The target is a Methylated-DNA-[protein]-cysteine S-methyltransferase DNA binding domain-containing protein from Pseudomonadota.

Target sequence: MTTEEWHIRAERMITDCIGQGRCITYADLAEAACIPAPHRIHQLTIWLEDLMERDHGLGQPLRAAVVVSRTSGIPARGFFEKLDALGPEDDADPATRHQRLLAQLIPG

Starting antibody Fv, with heavy (HC) and light (LC) chains each numbered sequentially: VH: EVQLVQSGAEVKKPGSSVKVSCKASGGSFSRSFFSWVRQAPGQGLEWMGAITLLFGRTNYAQKFQGRVTITADESTSTAYMELSSLRSEDTAVYYCARSGRTPTRLDYWGQGTLVTVSS VL: NFMLTQPHSVSESPGKTVTISCTRSSGNIGWKFVQWYQQRPGSAPTTVIYEDSNRPSGVPDRFSGSIDSSSNSASLTISGLKTEDEADYYCQSYSSSRGTVVFGGGTKLTVL

Modelled complex:
């Protein structure tokens, strides 16, 4: 099973989560995509950052926003670091920034 | 493995401009963030601005808006900072700093370039 | 926007512990990662703490970083002080709205 195959599965799972109006944890997404060991979460994080660049470059909502930490219910701090890399935004707290991004993705 | 080598010291007259270069090696130049930070003698660190190479976007500290221009040349892996309308208070060491993933921290620093502004 | 305030100087004897504070004037210190840089005279700064509490390779474990949400501050703690730790120390955070790096004013550490 190639690395590109898990990218396809991860993208489909994210699309399904968006369509259902729900988030998924990093661990559950890594498992559902069957990311090969070792360092599954690290591999997922790199790919999610690439996804953010792709979506941003196309002027689309950031699909990676549906992937959240189990303990906090919002994306990991690395997501917000990448968000800042995409350009200046408001200085709201992370939960507020996340809620705004989800509103762009998940239709009522 | 990442290295940043800056151009040499310069002496400038008030009202002129200076352009400092920062040659990068190692890592992916096109995906890097380059900041410029200055330090006047006996003073603290002062962030001047940065370029986000992935998108070609620059951000400047308000204090330097209109006087500073930050650019990069991918073909030579070199970032540049130009400061115009120089005054004596612009006498400082100018550092370039690089990050490969985020503009929010400064992972690697150049050796610094002393710019002296005097009549 | 916000400022980061550090004490101008601190001093302590070899072998002792020193803590350098970094207080954020507005917003929440915990919203953004805090870095700490060490600068010896005549040298460029080097990172001693990144992302609040992590040490780069080669930085001794007697350097530690922490965040205190109640005082809206970050701290750099250096235990087992050595004379080689005598340097200037800067905290640093980031403004998302302006896209800018923000430095503290710097702290001169003297090891007596």
């Amino acid at each position: 099973m190639t690395t590109e195959e898990w990218h396809i599965r991860a993208e489909r799972m994210i699309t399904d989560c968006i369509g259902q109006g729900r988030c998924i944890t990093y661990a559950d997404l890594a498992e559902a995509a069957c990311i090969p060991a070792p360092h599954r979460i690290h591999q997922l994080t790199i790919w999610l950052e690439d996804l953010m660049e792709r979506d941003h470059g196309l002027g689309q909502p950031l699909r990676a926003a549906v992937v959240v930490s189990r303990t906090s219910g919002i994306p990991a701090r690395g997501f917000f670091e990448k968000l800042d890399a995409l350009g200046p935004e408001d200085d709201a707290d992370p939960a507020t920034r996340h809620q705004r991004l989800l509103a762009q993705l998940i239709p009522g | 493995e990442v290295q940043l080598v800056q151009s040499g010291a310069e002496v400038k007259k008030p009202g002129s401009s200076v352009k400092v270069s920062c040659k990068a090696s190692g890592g992916s130049f096109s995906r890097s963030f380059f900041s410029w930070v200055r330090q006047a003698p006996g003073q603290g660190l002062e962030w001047m601005g940065a370029i986000t190479l992935l998108f070609g976007r620059t951000n400047y500290a308000q204090k330097f808006q209109g006087r500073v221009t930050i650019t990069a040349d991918e073909s030579t892996s070199t970032a540049y900072m130009e400061l115009s309308s120089l005054r004596s208070e612009d006498t400082a060491v100018y550092y370039c700093a690089r990050s490969g993933r985020t503009p929010t921290r400064l992972d690697y620093w150049g050796q610094g370039t002393l710019v002296t502004v005097s009549s | 926007n916000f400022m980061l305030t550090q004490p101008h100087s601190v001093s302590e004897s070899p072998g002792k512990t020193v803590t350098i504070s970094c207080t954020r004037s507005s917003g929440n210190i915990g919203w953004k990662f805090v870095q700490w840089y060490q600068q010896r005279p005549g040298s460029a700064p080097t990172t001693v703490i990144y992302e609040d509490s992590n040490r780069p390779s080669g930085v001794p474990d007697r350097f530690s970083g922490s965040i205190d949400s109640s005082s809206n501050s970050a701290s750099l703690t250096i235990s087992g002080l050595k004379t080689e730790d005598e340097a200037d120390y800067y905290c640093q955070s980031y403004s998302s709205s302006r896209g800018t790096v923000v430095f503290g004013g710097g702290t001169k550490l003297t090891v007596l």

All structures and effects here are computed rather than measured, with each effect drawn from a comparison of predicted interfaces.

Step 1 tries HC P103V/LC D52S. The proline rests against target D84 and A85, and the aspartate forms a salt bridge with target R77. The pair is predicted to be deleterious, so the starting Fv remains the working design. No reliable binding mode emerges. Losing either a rigid loop residue or a charge pair could be responsible.

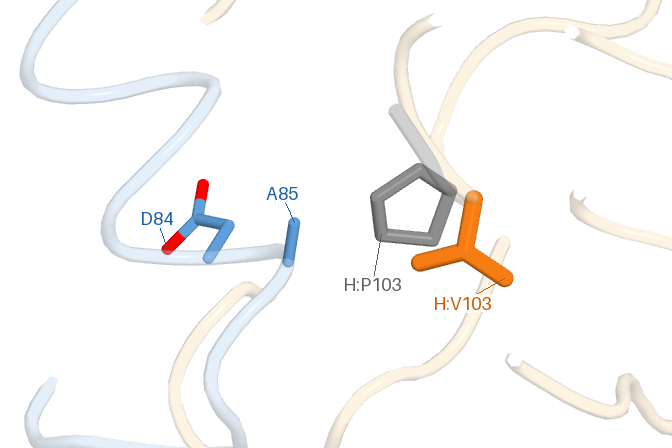
HC P103V overlaid on the earlier pose near target D84 and A85, with the old side chain gray, the new one orange and target residues blue. In every panel, a dashed line is a polar contact in that particular model; the discussion ignores those that don't recur across predictions.

Step 2 is HC T104R/LC Y94K. The threonine hydrogen-bonds to target E81, and the tyrosine lies against target D84. Predicted affinity falls, and the variant cannot be placed with confidence. Positive side chains might seem suited to these acids, but nearby opposite charge is apparently not enough.

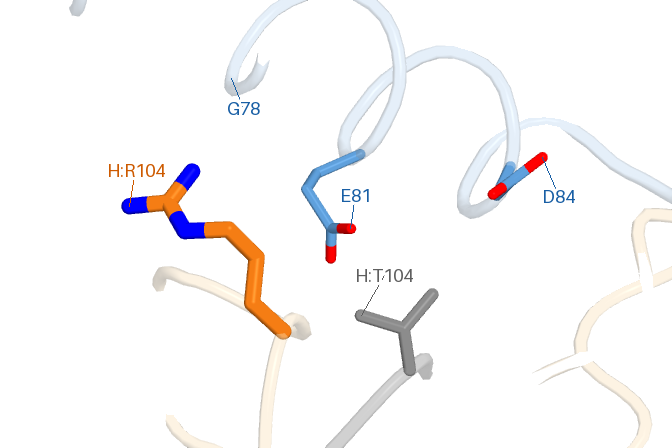
HC T104R overlaid on the earlier pose, with target G78, E81 and D84.

Step 3 makes HC F55Y/R57T in CDR-H2. The phenylalanine touches target H56 and L86, while the arginine hydrogen-bonds to the backbone of target L86 and touches G87. The variant is inferior by the score, and its placement is uncertain. Threonine may be too short to reach that backbone, or the tyrosine hydroxyl may fit poorly.

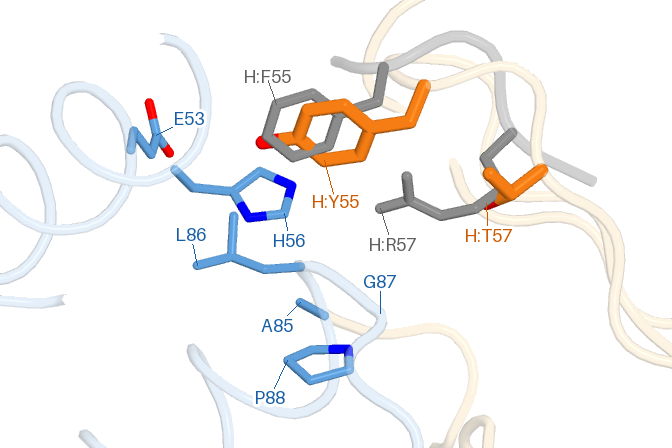
HC F55Y/R57T beside target E53, H56, L86 and G87.

Step 4 combines HC P103L/LC K32D. The proline contacts target D84 and A85, and the lysine pairs with target D84 while lying near the like charge of R97. Predicted affinity falls, with no dependable complex to inspect. Aspartate could favor target R97, but it would also face the negative charge of D84.

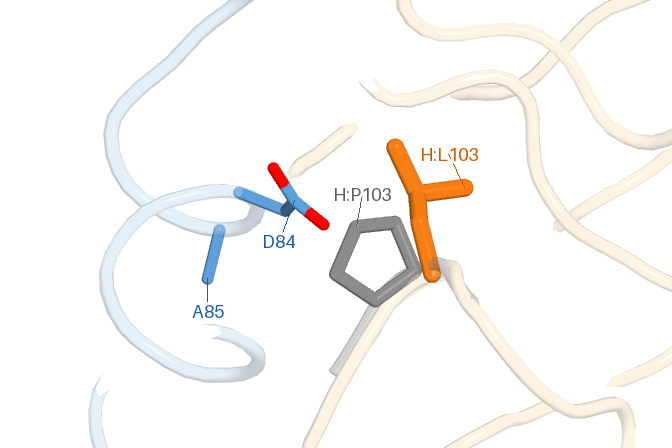
HC P103L overlaid on the earlier pose, with target D84 and A85.

Step 5, HC R57L/R101K, replaces the arginines that bond to the backbone of target L86 and pair with target E49, respectively. This is predicted to be deleterious and leaves the binding mode unresolved. Leucine has no side-chain hydrogen-bond donor, and lysine keeps the charge but lacks arginine's broad guanidinium group. Either could matter.

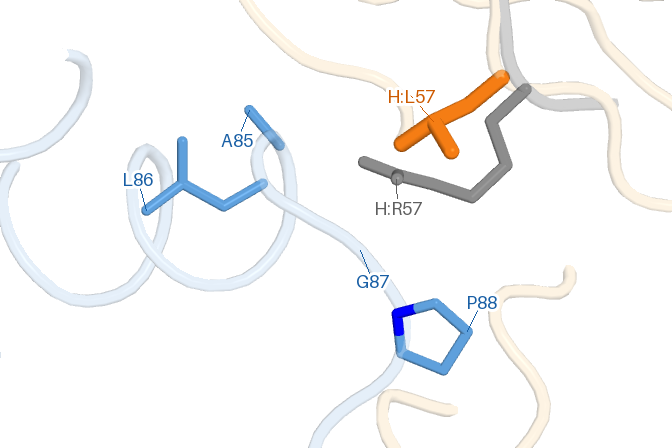
HC R57L beside target A85, L86, G87 and P88.

Step 6 tests HC T104F/LC W31Y. The threonine bonds to target E81, and the tryptophan lies across target A92, D93 and P94. Predicted affinity rises, and both mutations enter the working design. HC F104 now covers target D84 and A85, while LC Y31 keeps the tryptophan's partners. HC T102 gains packing against target E81 and A85, and LC K32 gains a salt bridge to target D91, although HC F33 and HC P103 lose contact with target A85 and D84, respectively. The phenyl ring may cover this helical surface better than threonine, but its effect is not isolated.

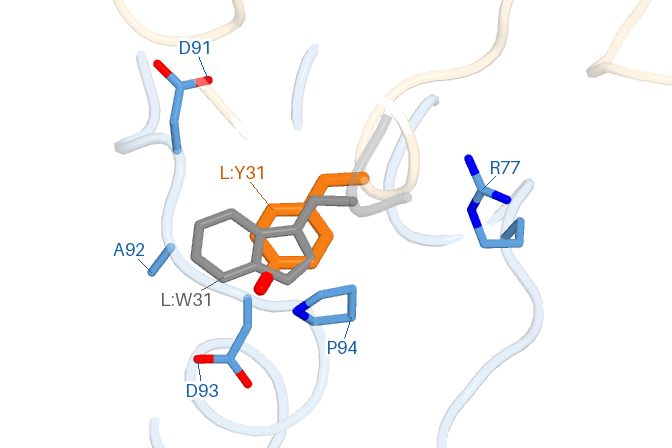
LC W31Y beside target A92, D93 and P94.

Step 7 is HC R57T/R101D. In the working design, HC R57 bonds to the backbone of target A85 and L86. HC R101 forms salt bridges with target E49 and E81 and hydrogen bonds with G78 and K82. Predicted affinity falls sharply, and no trustworthy pose is found. Placing a carboxylate among target acids is a likely contributor.

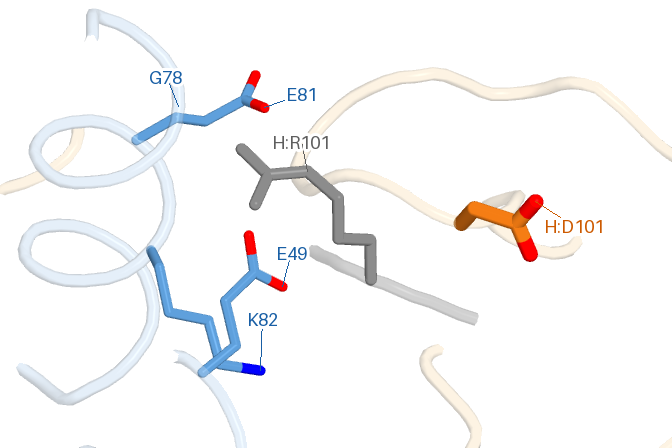
HC R101D overlaid on the earlier pose, with target E49, G78, E81 and K82.

Step 8 makes HC R105K/D107H at CDR-H3 positions that have no consistent contact with the target. The variant is superior by the score and becomes the working design. HC K105 forms a salt bridge with target E81, while HC H107 finds no lasting partner. HC R101 adds a salt bridge to target D50, HC F104 and LC K32 gain packing, and LC S96 loses a backbone hydrogen bond to target D91. The new charge pairs plausibly help, though an indirect role for the histidine remains possible.

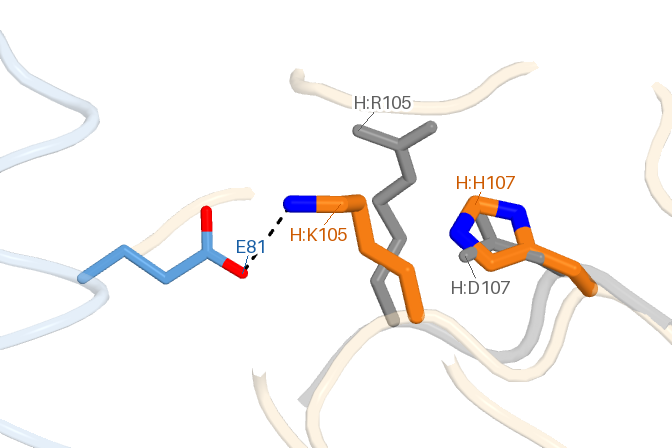
HC R105K/D107H with target E81.

Step 9 tries LC F33W/R98I. The phenylalanine lies against target R77 and E81, and the arginine has no regular partner. The pair is predicted to be neutral and is not carried forward. LC W33 retains the packing and adds a hydrogen bond to target E81, while LC I98 stays uninvolved. There seems to be room for a larger ring, without a clear net gain.

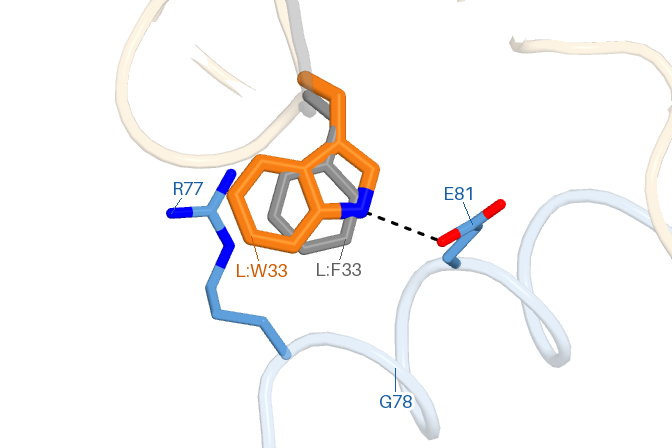
LC F33W beside target R77, G78 and E81.

Step 10 introduces HC T102P/LC R98P. The threonine hydrogen-bonds to target E81 and nestles against E81, K82 and A85, whereas the arginine makes no persistent contact. The variant is far inferior by the score and has no reliable placement. Proline removes the threonine hydroxyl and restricts the backbone, so it could distort either loop.

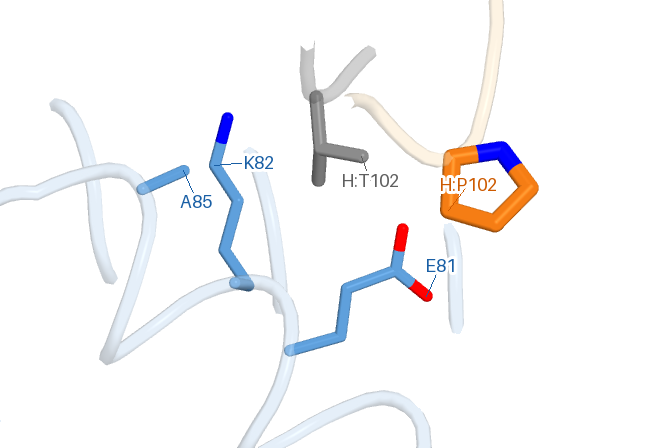
HC T102P overlaid on the earlier pose, with target E81, K82 and A85.

Step 11 is HC F33Y/R57K. By now the phenylalanine has no stable target contact, and the arginine only grazes target L86. The mutations are predicted to be beneficial together, and both are kept. HC Y33 brushes target A85, and HC K57 hydrogen-bonds to that residue's backbone. A long, flexible donor may suit this site better than the threonine or leucine tried earlier, although each came with a second mutation.

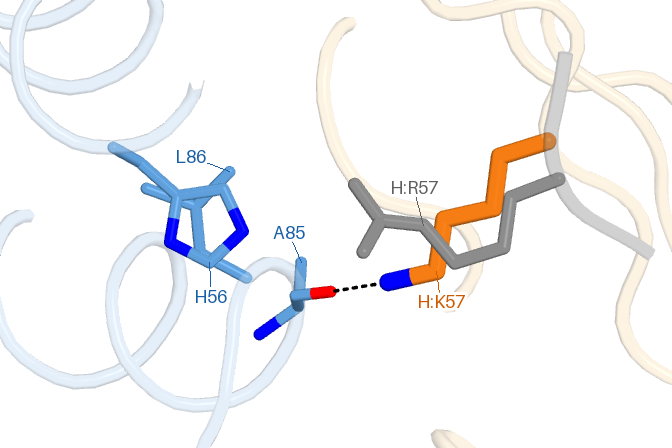
HC R57K beside target H56, A85 and L86.

Step 12 tests HC K105N/LC K32W. These lysines pair with target E81 and D84, respectively, and the latter remains close to target R97. The change is predicted to be strongly deleterious. The resulting geometry is uncertain, but giving up both salt bridges is a reasonable explanation, perhaps compounded by tryptophan's bulk.

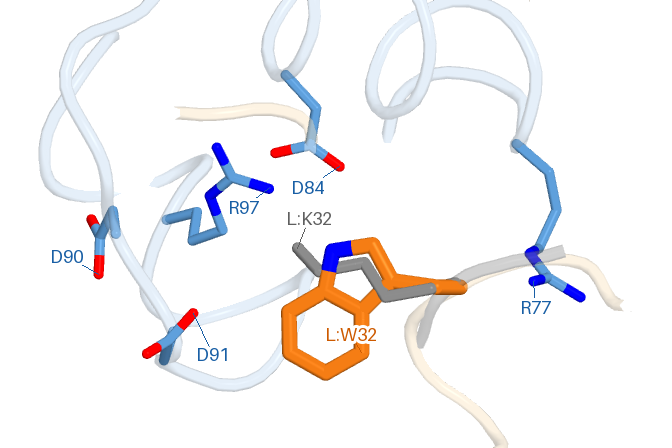
LC K32W overlaid on the earlier pose, with target D84, D91 and R97.

Step 13 combines HC R101Q/LC K32Y. The arginine touches target I46, forms salt bridges with E49, D50 and E53, and bonds through its backbone to the like-charged K82. The lysine pairs with target D84. Predicted affinity falls steeply, leaving no credible binding mode. Neutral replacements would ease repulsion from target K82 and R97, but the lost attraction to the acids probably outweighs that.

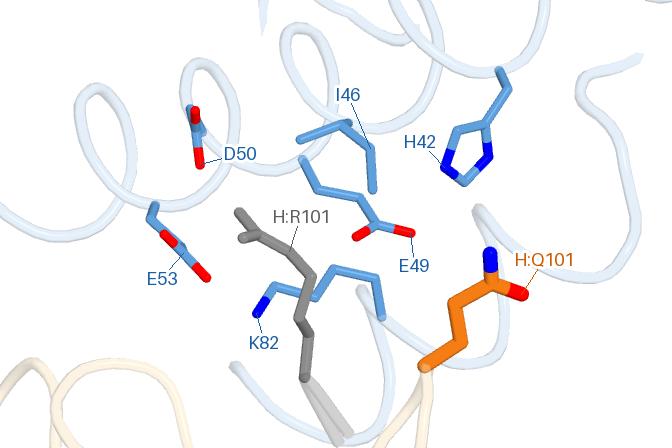
HC R101Q overlaid on the earlier pose, with target I46, E49, D50, E53 and K82.

Step 14 makes HC S28N/LC S95D. Neither serine holds a consistent target contact in the working design. Predicted affinity rises, and both mutations are carried forward. Neither new residue engages the target steadily, so direct contacts do not explain the gain. Nearby, LC Y94 gains packing on target E81, LC S96 gains hydrogen bonds to the backbone of target E89, and LC E51 no longer sits close to the like charge of target E81. A small loop adjustment may be involved.

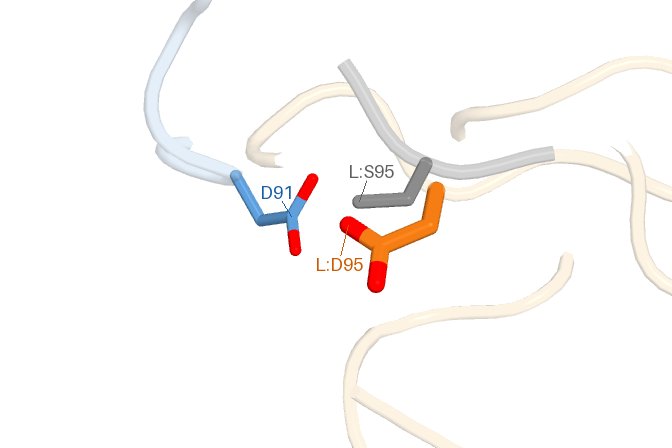
LC S95D with target D91.

Step 15 tries LC F33Q/S96R. The phenylalanine rests on target R77. The serine touches target D84 and hydrogen-bonds to D91 and the E89 backbone. By the score the variant is much inferior, and its pose is unresolved. Arginine may be too large for the serine's close fit, and glutamine gives up an aromatic face against target R77.

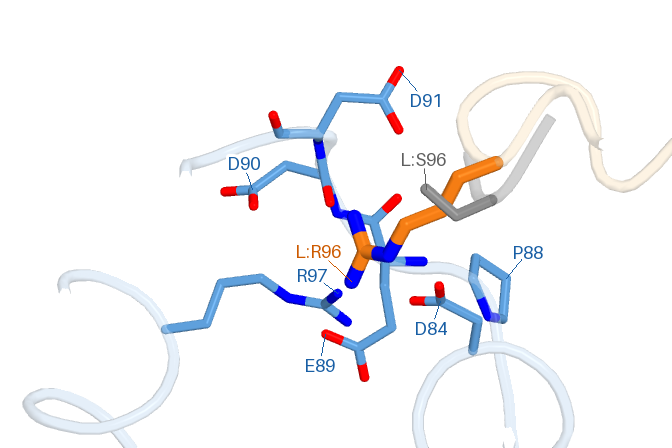
LC S96R overlaid on the earlier pose, with target D84, E89 and D91.

Step 16 is LC D52N/S97L. The aspartate pairs with target R77, and the serine shares a backbone hydrogen bond with target E89. The pair is predicted to be strongly deleterious, with no dependable placement, and the working design stands. Asparagine cannot preserve the salt bridge, and leucine may crowd the target loop.

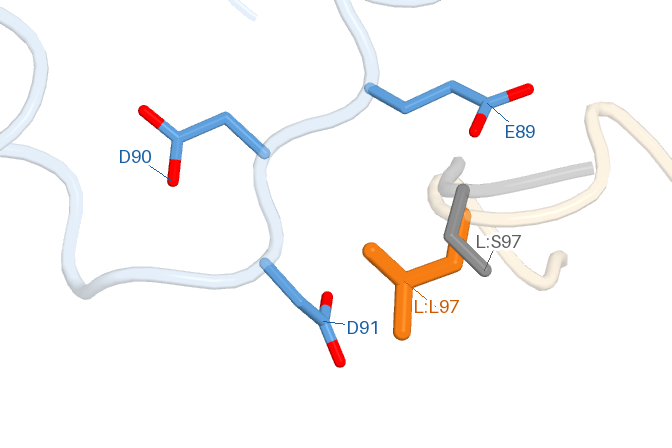
LC S97L beside target E89, D90 and D91.

The best design overall is the working design from step 14, carrying HC S28N/F33Y/R57K/T104F/R105K/D107H and LC W31Y/S95D. It is far superior to the starting Fv by the score, and its interface is predicted with confidence.

Final sequence: VH: EVQLVQSGAEVKKPGSSVKVSCKASGGNFSRSYFSWVRQAPGQGLEWMGAITLLFGKTNYAQKFQGRVTITADESTSTAYMELSSLRSEDTAVYYCARSGRTPFKLHYWGQGTLVTVSS VL: NFMLTQPHSVSESPGKTVTISCTRSSGNIGYKFVQWYQQRPGSAPTTVIYEDSNRPSGVPDRFSGSIDSSSNSASLTISGLKTEDEADYYCQSYDSSRGTVVFGGGTKLTVL

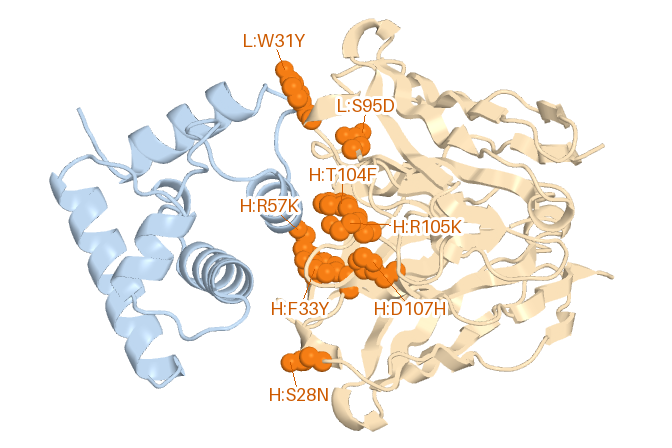
The whole final complex, with the target pale blue, the binder pale orange and side chains that differ from the start as orange spheres.

The predictions favor well-placed positive charges against this largely acidic site. HC R101 meets target E49, D50 and E53, with HC R31 sharing the latter two. HC K105 pairs with target E81, and LC K32 with target D84 and D91. Target R77 calls for different chemistry, supplied by an acid at LC 52 and an aromatic ring at LC 33.

Around these charges, the modelled interface favors nonpolar packing from HC L54 and HC F55 near target E53 and L86, from HC F104 over target E81, D84 and A85, and from LC Y31 over target A92 to P94. Small polar residues suit HC 102 against the target helix and LC 96 and 97 along the target's E89 loop, while a long donor such as lysine suits HC 57.

The predictions argue against neutralizing or reversing the salt-bridging residues, adding prolines to the CDR3 loops, replacing HC P103, or enlarging the serines at LC 96 and 97. They also give no support to adding positive charge simply because an acid is near. Since every step changes two residues, these preferences for individual positions remain inferences.